Client: Which part of the target does this binder cover?

Consultant: Mainly one helix and the loop leading into it, with parts of neighbouring loops. The patch has a nonpolar centre and charged edges.

Client: The target is a response regulator receiver protein from Candidatus Accumulibacter, possibly just one domain: MSILIVDDSAVVRAMLREMLARIEGAEVVGEFETPAAAIARIRSNPPDIVLLDIQLVNGSGLEVLRAVSAEQPSVKVLVFTNFAEDVYRKRCLEAGAYAFYDKKSDLHALRQTLSGLAIRAPDSPDGRHAYGPGA

The starting design is an 87-residue minibinder: SREERRYLASLPPDIRRRSRRFLRSALAAAREGAAAVAASDDPDANSPAGRRRAIRLLRRDVLRVMEMMGVPPDPDGPMMDLVLAVV

In silico complex, binder last:
Amino acid sequence: MSILIVDDSAVVRAMLREMLARIEGAEVVGEFETPAAAIARIRSNPPDIVLLDIQLVNGSGLEVLRAVSAEQPSVKVLVFTNFAEDVYRKRCLEAGAYAFYDKKSDLHALRQTLSGLAIRAPDSPDGRHAYGPGA
Amino acid sequence: SREERRYLASLPPDIRRRSRRFLRSALAAAREGAAAVAASDDPDANSPAGRRRAIRLLRRDVLRVMEMMGVPPDPDGPMMDLVLAVV
Repeated sequence: MSILIVDDSAVVRAMLREMLARIEGAEVVGEFETPAAAIARIRSNPPDIVLLDIQLVNGSGLEVLRAVSAEQPSVKVLVFTNFAEDVYRKRCLEAGAYAFYDKKSDLHALRQTLSGLAIRAPDSPDGRHAYGPGA
Repeated sequence: SREERRYLASLPPDIRRRSRRFLRSALAAAREGAAAVAASDDPDANSPAGRRRAIRLLRRDVLRVMEMMGVPPDPDGPMMDLVLAVV
């Protein structure tokens, strides 16, 4: 499960890398601070998941979400942002975000979603959710 | 460190766990940023102006982290002092 991080905070990216290193089957394939660089990378080699902050210093993360939704609909965009007012949550979900997480309260929920997505991978070693006759 | 534990103990109990995680990540980012500047062969990044820019960006990140912790952003507070002491 390939994951691309789009966030202009070195602190947040360090935290996300540590969290993702503990999820088996998750691999960080790139980190970007700007919409333009992220869009170019996603176009060239789309990841399975984009972890996206809509609050970026040199533009709006909504640019990334709109581009991915229009061009790469199989990519799951999980929004993770301090900019978590209801109007922005609604805009992101309407634009095609897979889920929306508030940085102030939702880190555990984000980790649970990512762990669940990694378990659904065809070769998951976790028996809890991969338990079935196909083993 | 003892200073990190003392700072965390000063926080409301309900935010201590996430604050420890965010403080750890801020310290790691500060160390990585300092190492990247030291390893850079770009003379602008290795300049006093380049170092001041890197510190300014780190300060901005720490203020945003305080907001994520639910602590009022304080540019002169103890968390800022802890992170800047690493550089």

How do they meet?

Consultant: All the structures and outcomes here are computed rather than measured, so real binding may differ. The binder's second helix lies against target Ala10, Val11 and Met15, with salt bridges to Arg17 and Glu18. Its third helix covers target Asp8 through Val12 and reaches Asn82 and Lys103. Each trial is compared with the incumbent, the best design so far.

Client: Is Asp61Glu, in the binder's third helix, favourable or unfavourable for binding?

Consultant: Strongly unfavourable, by prediction. Asp61 rests against target Ser9 and Val11 and hydrogen bonds to the backbone of Ala10. With glutamate, the binder has no reliable placement. The charge is unchanged, so the extra length is the likely problem.

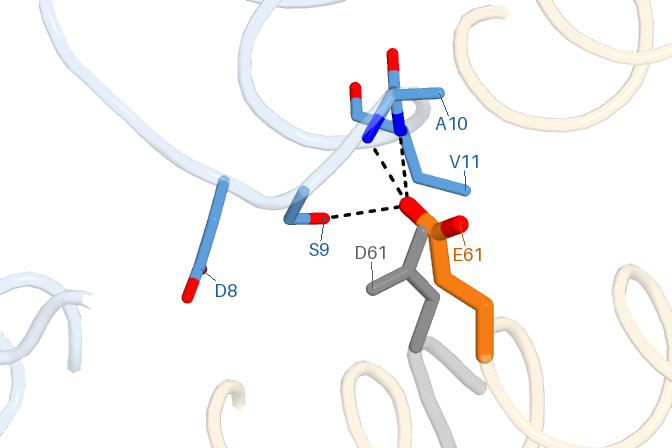
Binder Asp61Glu near target Asp8, Ser9, Ala10 and Val11, with the old side chain gray, the new one orange and target residues blue. Throughout, dashed lines are the polar contacts of just the one model drawn; the discussion ignores those that don't recur across predictions.

Client: Is Arg24Glu, in the second helix, a gain or a loss?

Consultant: A predicted loss. Arg24 forms a salt bridge with target Glu18, and the variant finds no clear way to dock. Putting one negative charge opposite another probably causes repulsion.

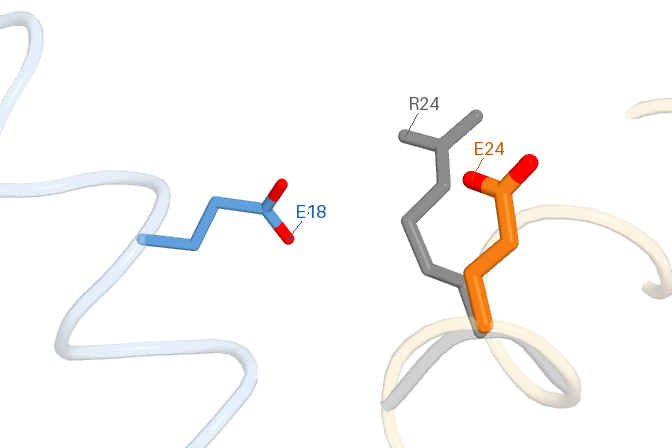
Binder Arg24Glu with target Glu18.

Client: How would Arg24Lys change the interaction?

Consultant: It isn't expected to change it. Lysine is also positive and keeps the salt bridge to target Glu18. The starting design remains the incumbent.

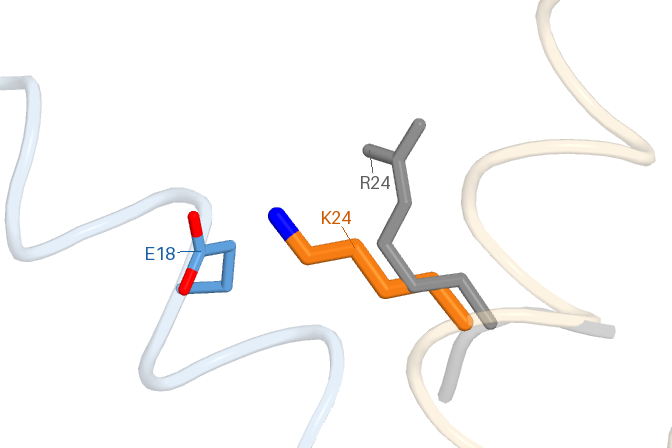
Binder Arg24Lys with target Glu18.

Client: Does Asp61Tyr reduce binding?

Consultant: Yes, predicted binding falls sharply. Aspartate fits against target Ser9, Ala10 and Val11, whereas tyrosine leaves the complex uncertain. A bulky, uncharged ring probably cannot replace a small acid at the start of the target helix, where backbone amides offer hydrogen bonds.

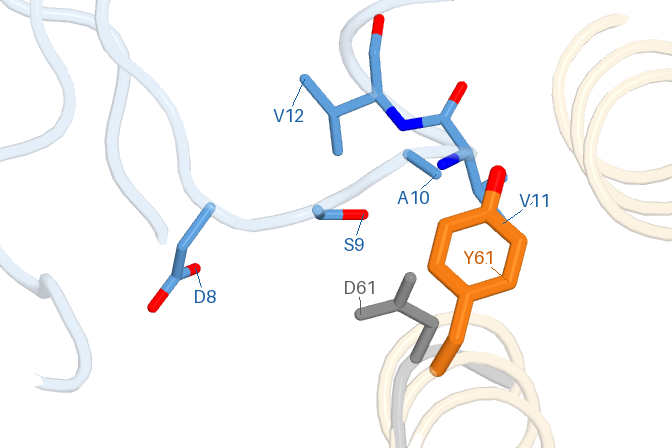
Binder Asp61Tyr, laid onto the earlier design's pose, with target Asp8 through Val12.

Client: State whether Arg64Asn, in the third helix, is favourable or unfavourable.

Consultant: Neither; it looks neutral in the prediction. The salt bridge to target Asp8 goes, and the shorter asparagine only grazes target Asn82. That bridge seems dispensable, although the incumbent keeps Arg64.

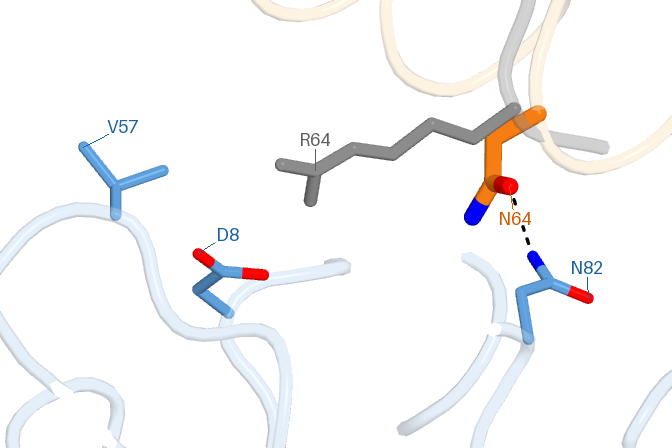
Binder Arg64Asn with target Asp8, Val57 and Asn82.

Client: In your view, is Arg24His a gain or a loss?

Consultant: Seemingly neither; it is computed to be a wash. Histidine gives up the bridge to target Glu18 and makes no lasting contact. This suggests that glutamate at binder position 24 suffers more from its negative charge than from the missing bridge. Arg24 stays.

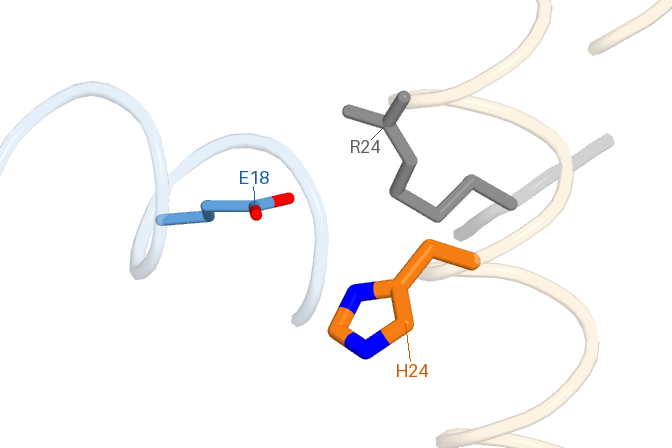
Binder Arg24His with target Glu18.

Client: How would Ala26Met, in the second helix, change the interaction?

Consultant: It is predicted to weaken it. Ala26 sits against target Val11, and with methionine no dependable arrangement emerges. There may be too little room for so long a side chain.

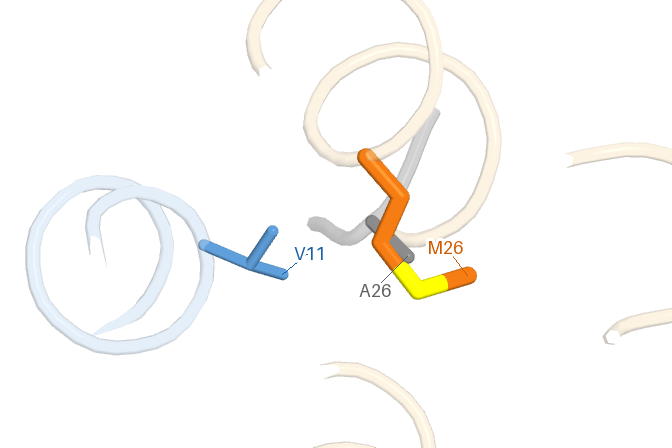
Binder Ala26Met with target Val11.

Client: Does Glu32Tyr, further along that helix, reduce binding?

Consultant: Yes, it reduces modelled binding. Glu32 pairs with target Arg17, while the variant's position on the target is unresolved. Tyrosine lacks the negative charge for that salt bridge, which plausibly explains the loss.

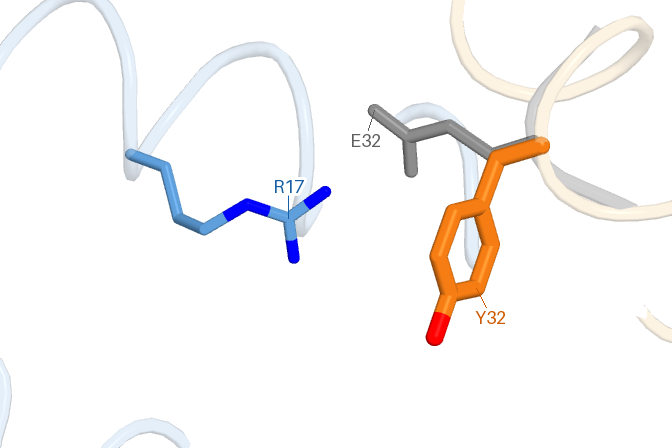
Binder Glu32Tyr with target Arg17.

Client: Is Ser25Ile, also in the second helix, favourable or unfavourable?

Consultant: Favourable, as predicted here, and the variant becomes the incumbent. Serine touches only target Met15, while isoleucine spans Ala14, Met15 and Glu18. A larger nonpolar side chain probably covers this face of the helix better.

Other contacts shift too. Binder Arg21 gains a salt bridge to target Glu18, and binder Val65 adds target Val12 and Met15. Binder Arg21 and Phe22 leave target Met15, and binder Ala26 loses its packing against target Val11.

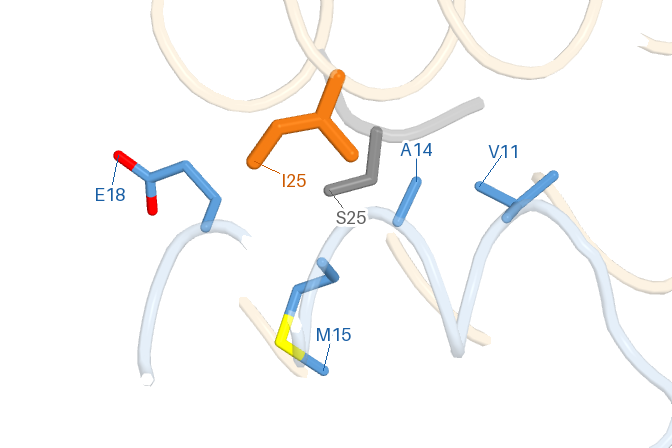
Binder Ser25Ile with target Val11, Ala14, Met15 and Glu18.

Client: With Ile25 carried forward, is Met68Ala in the third helix a gain or a loss?

Consultant: A large predicted loss. In the incumbent, Met68 lies against target Met15, Phe80 and Lys103. With alanine, the binder has no convincing fit, presumably because a methyl group cannot fill the space that the long, flexible methionine reaches.

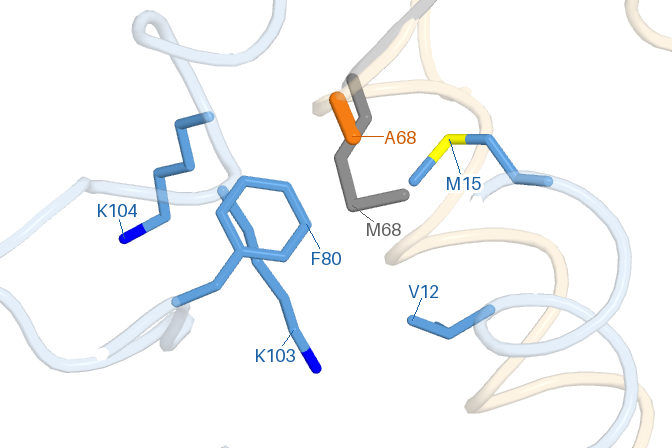
Binder Met68Ala with target Val12, Met15, Phe80, Lys103 and Lys104.

Client: How would Asp61Glu change the interaction now that Ile25 is present?

Consultant: It would be expected to weaken it. This time the binder stays docked, and glutamate keeps aspartate's hydrogen bond to target Ser9 and its packing against Ser9 and Val11. However, binder Met68 loses target Met15. The longer acid may nudge the third helix, but its own contacts don't explain the loss.

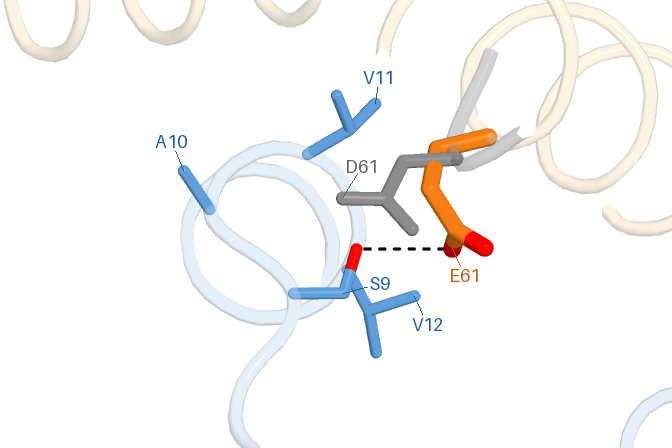
Binder Asp61Glu with target Ser9, Ala10, Val11 and Val12.

Client: Does Val65Ile, in the third helix, reduce binding?

Consultant: Yes, greatly, according to the prediction. Val65 nestles among target Val11, Val12 and Met15, and the isoleucine variant cannot be placed with any certainty. Both residues are nonpolar and branched, so the site is probably too tight for one more carbon.

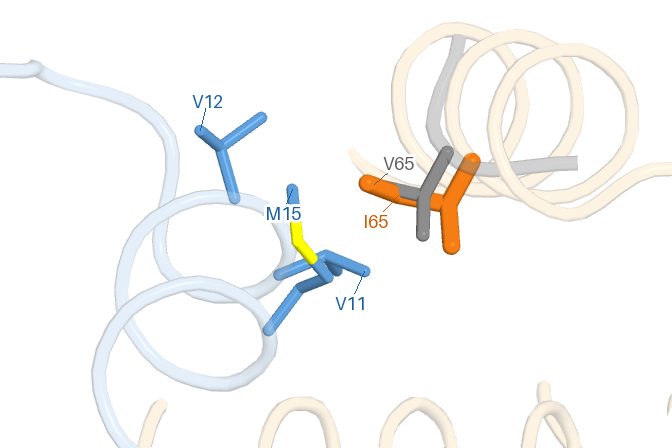
Binder Val65Ile with target Val11, Val12 and Met15.

Client: State whether Ile25Ala is favourable or unfavourable.

Consultant: Unfavourable for predicted binding. Alanine still touches target Ala14 and Met15 but no longer reaches Glu18. Binder Arg21 loses its bridge to target Glu18, and binder Val65 and Met68 lose target Val12 and Met15, respectively. Binder Asp61 gains hydrogen bonds to the backbone of target Ala10 and Val11, apparently without making up the difference. Since serine and alanine both trail isoleucine, nonpolar bulk seems to matter here.

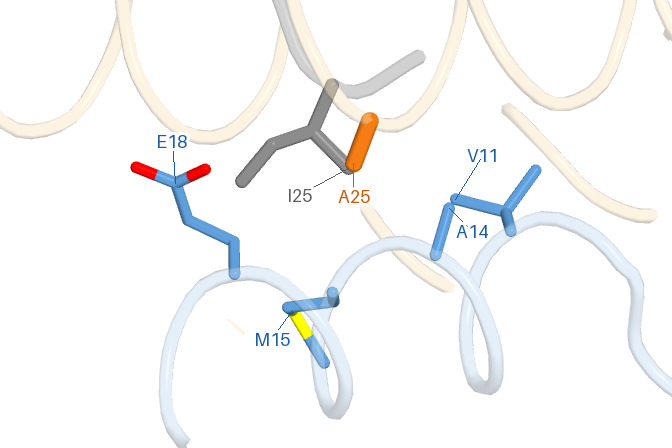
Binder Ile25Ala with target Val11, Ala14, Met15 and Glu18.

Client: Is the Leu58Met substitution, in the third helix, a gain or a loss?

Consultant: Neither, as modelled. Leucine only brushes target Val11 and methionine settles against it, but the added contact brings no evident benefit. Leu58 stays.

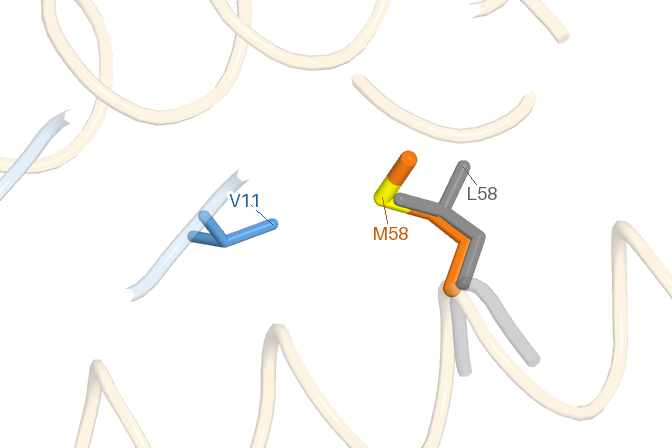
Binder Leu58Met with target Val11.

Client: How would Leu57Lys, next door, change the interaction?

Consultant: It is predicted to strengthen it, making this the new incumbent. Leucine has no consistent contact with the target, whereas lysine lies against target Asp8 and hydrogen bonds to its backbone. A long, positive side chain probably suits this acidic loop. The gain comes even though binder Met68 loses target Met15, so that contact appears not to be essential.

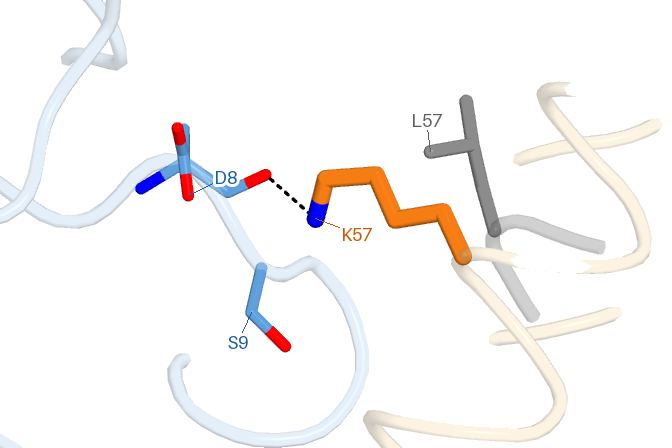
Binder Leu57Lys with target Asp8 and Ser9.

Client: With Ile25 and Lys57 in place, does Ala26Val reduce binding?

Consultant: No, predicted binding holds. Alanine now only skims target Val11, and valine presses against it. Binder Met68 regains target Met15, but packing is lost between binder Arg21 and target Glu18, binder Ala29 and target Ala10, and binder Asp61 and target Val11. These changes may cancel out, and Ala26 stays.

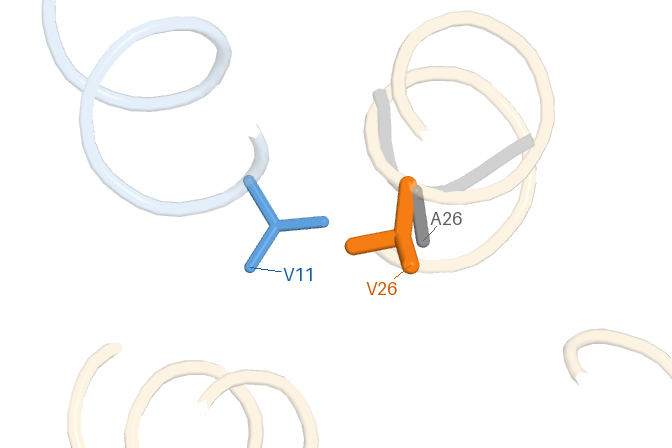
Binder Ala26Val with target Val11.

Client: Is Phe22Met, in the second helix, favourable or unfavourable?

Consultant: Favourable in the prediction, and the substitution is kept. Phe22 has no stable target contact in the incumbent, and methionine only grazes target Val11, which hardly explains the gain. Elsewhere, binder Val62 meets target Val11, and binder Glu32 gains a salt bridge to target Arg13 while also nearing the like-charged target Glu31. The more flexible side chain may act indirectly, letting the binder's helices settle differently.

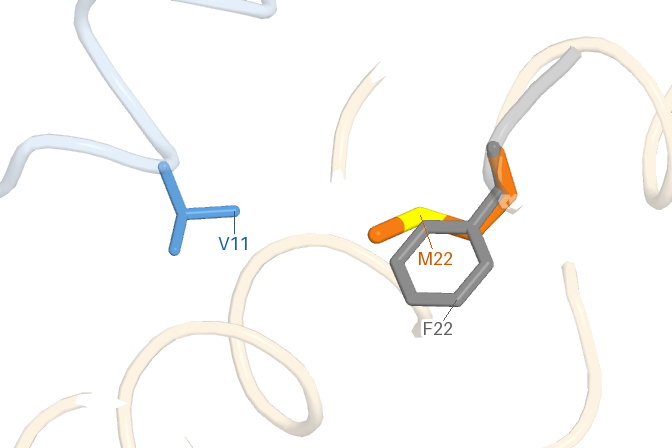
Binder Phe22Met with target Val11.

Client: Which design is best overall?

Consultant: The one carrying Phe22Met, Ser25Ile and Leu57Lys. It is predicted to bind far better than the starting design, with a well-defined interface.

Its sequence is: SREERRYLASLPPDIRRRSRRMLRIALAAAREGAAAVAASDDPDANSPAGRRRAIRKLRRDVLRVMEMMGVPPDPDGPMMDLVLAVV

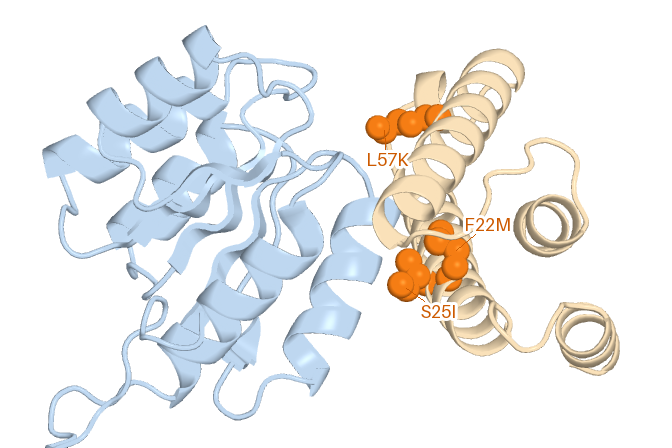
The whole final complex, with the target pale blue, the binder pale orange and the side chains of binder Met22, Ile25 and Lys57 as orange spheres.

Client: What does this target want from a binder?

Consultant: The predictions favour closely fitted nonpolar side chains over target Val11, Val12, Ala14 and Met15. On the binder, that means isoleucine over a small residue at 25, valine at 65, and a long methionine at 68, which in the final design lies against target Lys103. Binder Ala29, Val62 and Met69 complete this surface, though no trial tests them. Methionine is preferred to phenylalanine at 22, probably for indirect reasons.

Around that centre, they favour matched polar groups: a short aspartate at binder position 61 to hydrogen bond with target Ser9, lysine at 57 to engage both the backbone and the charge of target Asp8, and glutamate at 32 to pair with target Arg13 and Arg17. Not every salt bridge counts equally, since those from binder positions 24 and 64 can go at little predicted cost, and extra packing from 26 or 58 brings no clear gain.

They argue against a negative charge at binder position 24, tyrosine in place of the acid at 32, and trimming 25 or 68 to alanine. They also disfavour added bulk where the fit seems tight: methionine at 26, glutamate or tyrosine at 61, and even isoleucine at 65.